Client: The target is bacterial glutaredoxin: MAKVEIYTWQYCPFCIRAKALLDLKKIDYDEYPIDGNQAEREKMSIRAKGKTTVPQIFINNQSVGGCDELYALEESNQLDNLINQNK

The starting minibinder is: NPDLDELIRLIFKLQDVMIKLENEPDVSDAIKEQKRLIRELKRFMKKAKLSEVDELWARHYLKIAEEILEMVEAAQ

The two are predicted to dock like this:
Amino acid sequence: MAKVEIYTWQYCPFCIRAKALLDLKKIDYDEYPIDGNQAEREKMSIRAKGKTTVPQIFINNQSVGGCDELYALEESNQLDNLINQNK
Amino acid sequence: NPDLDELIRLIFKLQDVMIKLENEPDVSDAIKEQKRLIRELKRFMKKAKLSEVDELWARHYLKIAEEILEMVEAAQ
């Protein structure tokens, strides 16, 4: 099964929108809430190749990007391929 | 898409009020505004034509808004 991780802030509308897509598709994920935690934000940024905004989503340790990028993968029918790549 | 635009507007207004509810010492006006926005979102969701995922987004955000309001009111 793919390892899916999402970095979030509390009440972040697009974080919750990204989680809504994952939930709809029944994809399990680990959530890392990092509100106000500069050290955790820096860890996220290193993995996200310098991006500092939330959400940031990783599938099998590969940076997918944020909410827009996750939705684009679903719209092009690529998200299931990424999730199932480690089956 | 005017229904998606309205959903975004309501969700971001809810975000603004929830930040006040958690961070300000006097939350009495913010509690009233949160209740009003929750009612407005519920009414909007009954009449709007949203995609399945946007409806789920609205439901998740509404649940968060209700839980925060409940916690804040219990602490008053």

Consultant: All structures and outcomes here are predicted rather than measured, so real binding may differ.

Client: The first mutant has E22F, V53M and D54S. Binder E22 hydrogen-bonds to target Y11, V53 touches target A20, L21, L24 and Y71, and D54 forms a salt bridge with target R17. What happens?

Consultant: Predicted affinity falls sharply, and no reliable binding mode emerges. Lost polar pairings or crowding by methionine could be responsible.

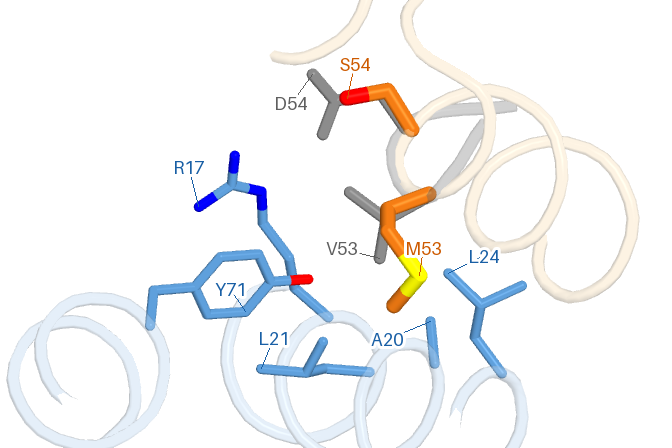
V53M and D54S overlaid on the earlier pose near target R17, A20, L21, L24 and Y71, with old side chains gray, new ones orange and target residues blue. Here and below, any dashes link polar atoms that lie close in one sampled model; the text follows the consensus of the predictions, so the two can differ.

Client: What about E55R, where the glutamate, on helix 3, has no stable target contact?

Consultant: It is predicted to be helpful, and this mutant becomes the current lead. The arginine has no lasting partner on the target either, so contacts don't explain the gain.

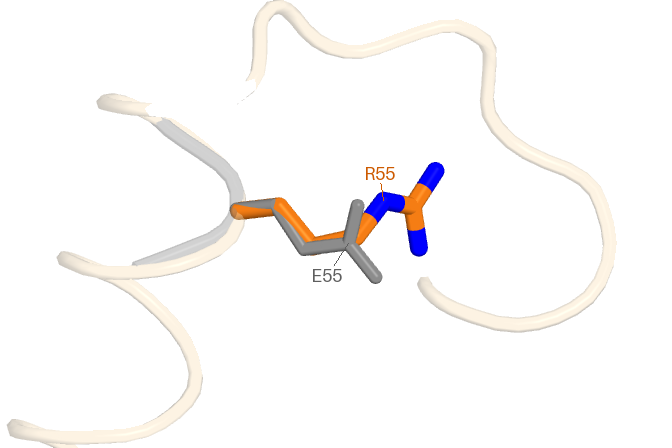
E55R, with no target residue near enough to show.

Client: Next are Q15H, E22L and Y61W. Q15 touches target P13, and E22 bonds to target Y11. Y61 hydrogen-bonds to that tyrosine's backbone and rests against target Y11, P13 and I16.

Consultant: This underperforms the current lead in silico. The packing partners remain, but both hydrogen bonds disappear, which may account for the decline.

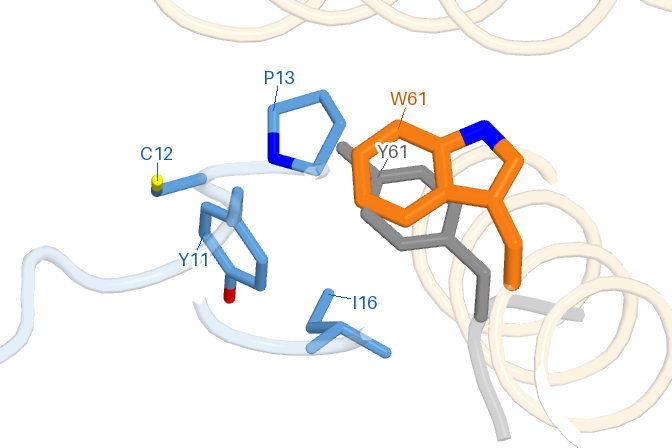
Y61W beside target Y11, P13 and I16.

Client: And Q15R, Y61H and I64N? Together, the original residues cover target Y11, P13 and I16.

Consultant: The mutant is far inferior by the score and cannot be placed with confidence. Smaller, more polar residues at binder positions 61 and 64 probably cover this hydrophobic patch poorly.

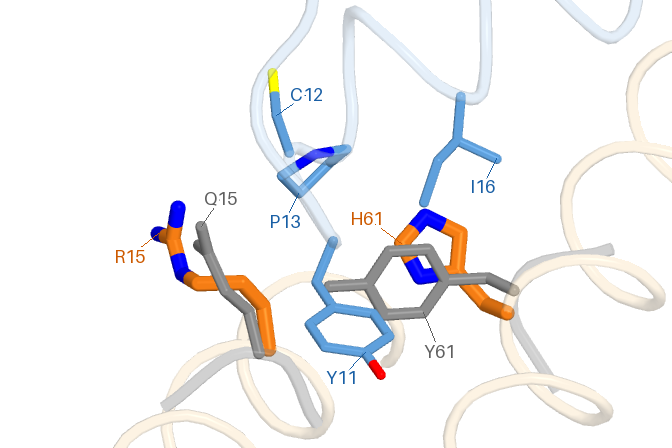
Y61H and Q15R near target Y11, P13 and I16.

Client: How do I11W, M18Y and Y61I fare? Binder I11 touches target P13, M18 touches target Y11, and Y61 reaches both.

Consultant: Together they are predicted to be very harmful, leaving the pose uncertain. Isoleucine cannot supply Y61's hydrogen bond, and the two bulky aromatics may not fit.

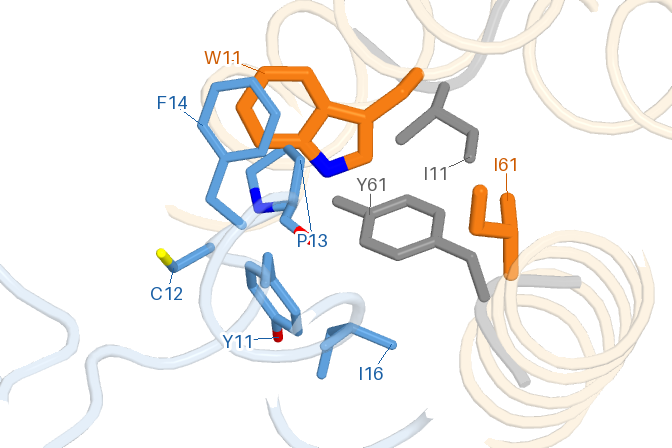
I11W and Y61I superimposed on the earlier pose, by target Y11, P13, F14 and I16.

Client: Consider E22R, E52K and L56Y. E22 bonds to target Y11, E52 lies against target L24, and L56 contacts target A20 and L24.

Consultant: Predicted affinity falls. R22 keeps the hydrogen bond and Y56 additionally reaches target D23, but K52 only grazes L24. Looser packing there, or the tyrosine's bulk, might be the cost.

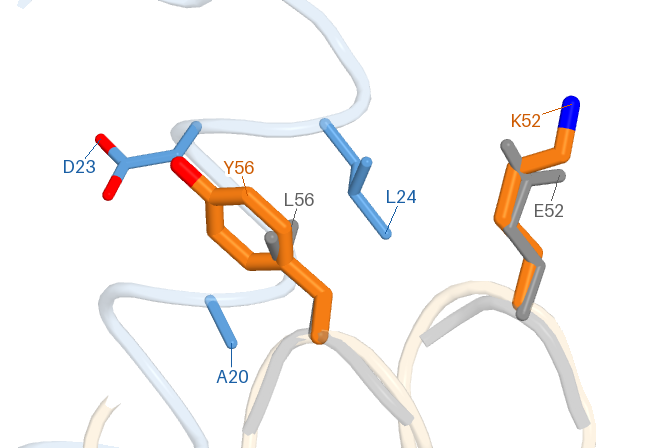
L56Y and E52K opposite target A20, D23 and L24.

Client: What of I11F with W57Q? Binder I11 meets target P13, while W57 hydrogen-bonds to that proline's backbone and lies across target P13, I16 and R17.

Consultant: The pair underperforms badly in silico, with no dependable pose. Glutamine likely cannot replace tryptophan's broad nonpolar face, though I11F may contribute.

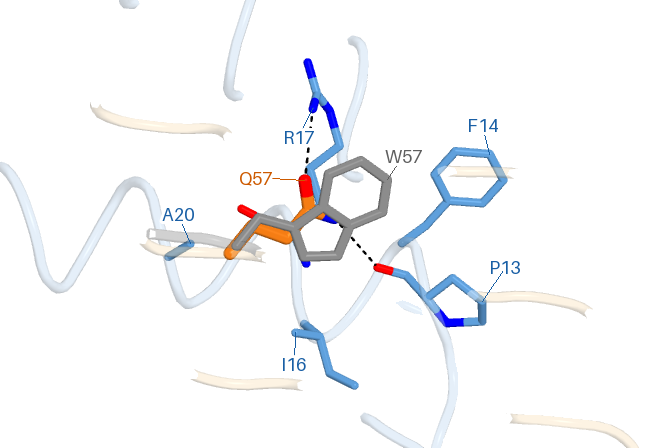
W57Q among target P13, I16 and R17.

Client: Then Q15M and E52R, at residues touching target P13 and L24, respectively?

Consultant: That mutant is inferior by the score. Both contacts persist and M15 also reaches target Y11, so the contacts offer no clear explanation.

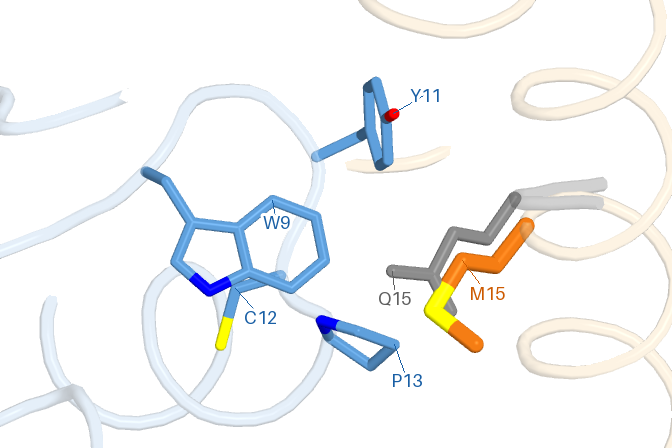
Q15M near target W9, Y11 and P13.

Client: Suppose Q15M comes with W57S. Both original residues touch target P13, and W57 also meets target I16 and R17.

Consultant: Predicted affinity falls steeply, and the binder's placement is unresolved. Tiny serine would plausibly leave a hollow where the ring sits.

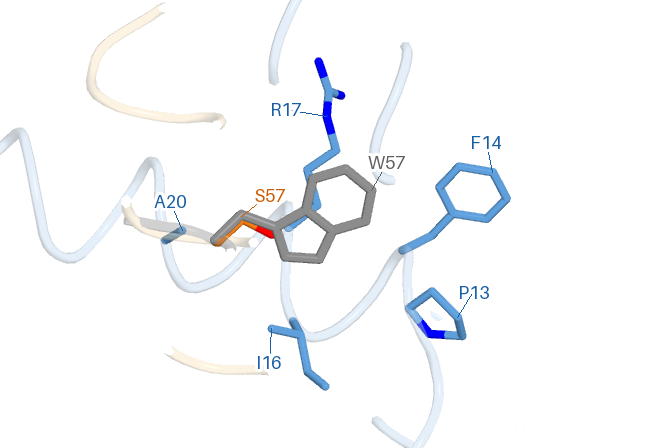
W57S facing target P13, I16 and R17.

Client: How about E22T and Y61Q, where both existing residues hydrogen-bond to target Y11?

Consultant: These are predicted to be very harmful. T22 has no lasting hold on the target, and Q61 merely brushes target P13 and I16. Binder H60 picks up I16, but that apparently cannot offset releasing Y11.

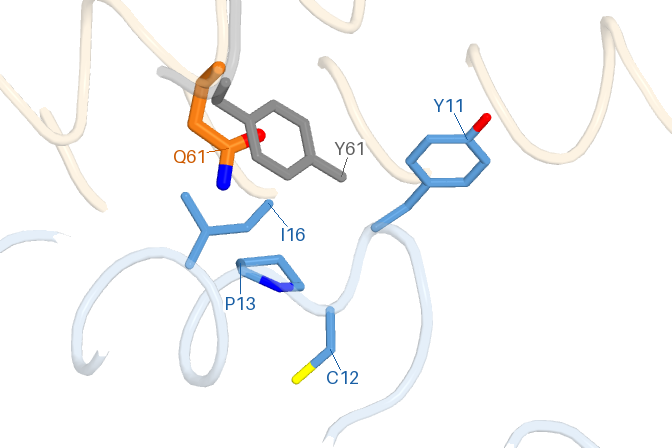
Y61Q alongside target Y11, P13 and I16.

Client: What do F12M and E52K do? F12, on binder helix 1, sits against target P13 and F14, and E52 against target L24.

Consultant: The mutant underperforms in silico. K52 still meets L24, while M12 keeps P13 but lets go of F14. Losing contact between the two phenylalanine rings is a plausible cause, although the charge reversal may also matter.

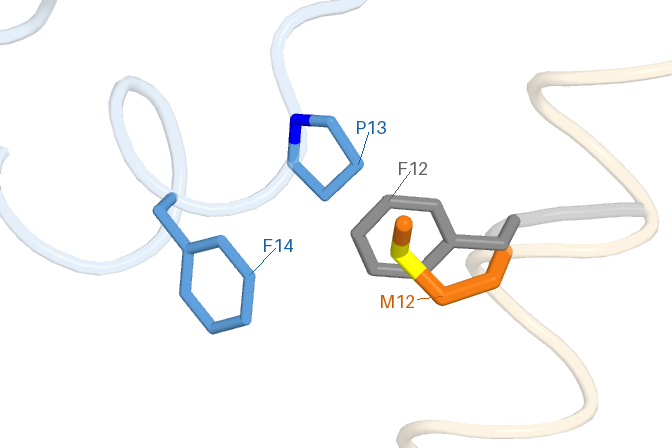
F12M next to target P13 and F14.

Client: And V53W with W57E? V53 nestles among target A20, L21, L24 and Y71, and W57 covers target P13, I16 and R17.

Consultant: This is far inferior by the score, without a trustworthy complex. Tryptophan may overfill the valine's niche, while glutamate puts charge against largely nonpolar surface.

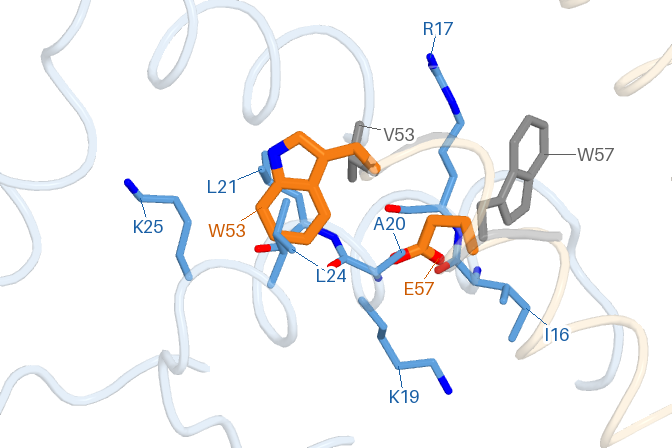
W57E and V53W placed on the earlier pose, near target I16, R17, A20, L21 and L24.

Client: What about E22Y, W57Y and I64F? E22 bonds to target Y11, W57 bonds to the backbone of target P13, and I64 touches target Y11 and I16.

Consultant: Predicted affinity falls a long way. Y57 retains the backbone hydrogen bond and the packing against target P13, I16 and R17, and F64 adds target Q10. However, Y22 only skims Y11 and makes no hydrogen bond. That loss, or crowding by the new rings, could be to blame.

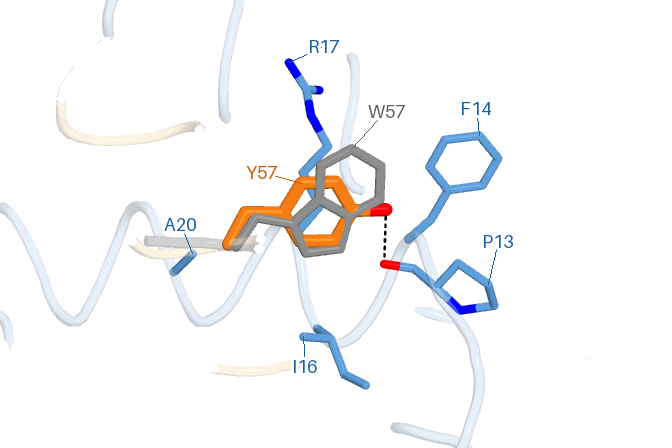
W57Y against target P13, I16 and R17.

Client: Now take Q15R and H60R. Q15 contacts target P13, while H60 touches target A20 and hydrogen-bonds to target D23.

Consultant: Predicted affinity rises, and both mutations join E55R in the current lead. R15 stays on P13. R60 gives up A20 but lies against D23 and forms a salt bridge with it. Arginine is longer and more reliably charged than histidine, so it probably suits this aspartate better, though either mutation could contribute.

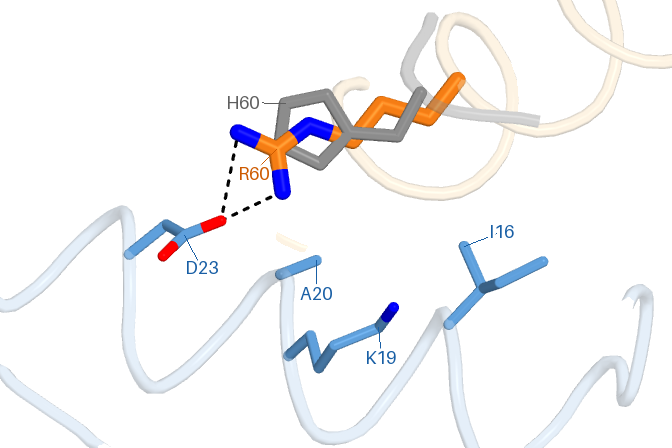
H60R across from target K19, A20 and D23.

Client: How do N1S, W57F and I68V turn out? Binder N1 has no regular target partner, and I68 touches target Y11. In the current lead, W57 covers target P13, F14, I16 and R17 and bonds to the backbone of P13.

Consultant: This mutant is superior by the score, so all three mutations pass into the current lead. F57 keeps P13, I16 and R17 without the hydrogen bond, and binder I8 now meets target F14. V68 remains on Y11, and S1 still lacks a partner. An aromatic face at position 57 seems to matter more than its hydrogen bond, but the gain cannot be assigned to one mutation.

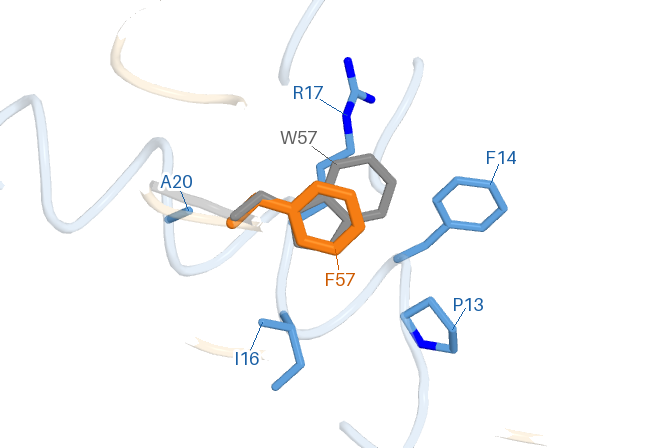
W57F beside target P13, F14, I16 and R17.

Client: And E22V, F57V and R60N? E22 bonds to target Y11, F57 spans target P13, I16 and R17, and R60 pairs with target D23.

Consultant: The combination is predicted to be very harmful, and no convincing binding mode remains. These shorter side chains would likely remove a hydrogen bond, the aromatic packing and a salt bridge at once.

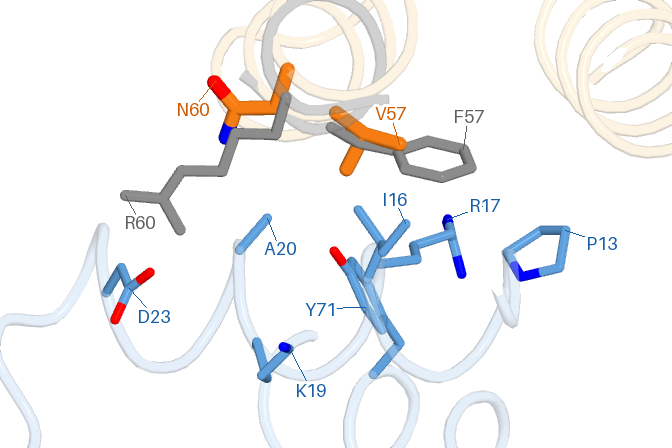
F57V and R60N near target P13, I16, R17 and D23.

Client: What happens with F12G, E52F and V68M? F12 rests on target P13 and F14, E52 on target L24, and V68 on target Y11.

Consultant: The mutant underperforms the current lead in silico. F52 and M68 keep the same partners, but G12, with no side chain, loses both of its own. Uncovering P13 and F14 may explain the decline, and glycine can also destabilize a helix.

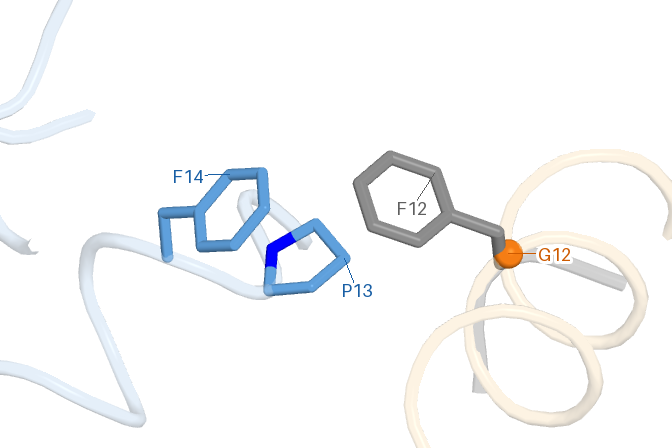
F12G opposite target P13 and F14.

Client: Which design is best overall?

Consultant: The one carrying N1S, Q15R, E55R, W57F, H60R and I68V, which is far superior to the start by the score and has a confidently predicted interface: SPDLDELIRLIFKLRDVMIKLENEPDVSDAIKEQKRLIRELKRFMKKAKLSEVDRLFARRYLKIAEEVLEMVEAAQ

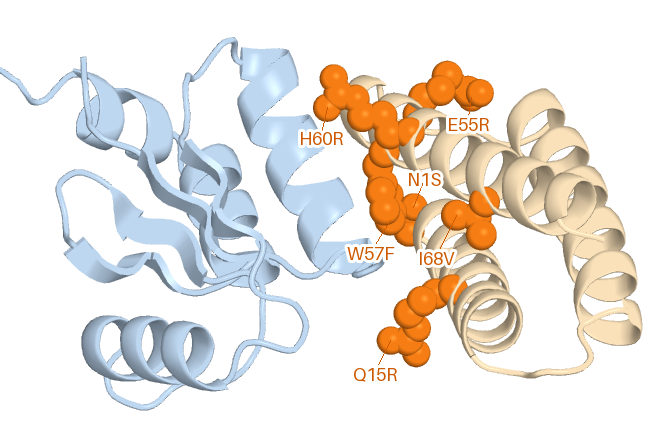
The whole final complex, with the target pale blue, the binder pale orange and side chains that differ from the start as orange spheres.

Client: So what does this target want from a binder?

Consultant: The predictions favor nonpolar cover over target Y11, P13, F14 and I16, supplied by binder helices 1 and 3. That means aromatic rings at F12, F57 and Y61, surrounded by I8, I11, M18, I64 and V68. Further along, compact V53 fits among target A20, L21, L24 and Y71, with L56 also on A20.

They also favor specific polar partners. Binder E22 and Y61 hydrogen-bond to target Y11, acidic D54 pairs with target R17, and basic R60 pairs with target D23. Binder R15 lies over target Y11 and P13 in the final design, while R55 is predicted to help without steady contact.

The predictions disfavor small or nonaromatic residues at position 57, larger ones at 53, and replacing F12, E22, E52 or Y61. Those mutations all come in combinations, so each individual warning is an inference.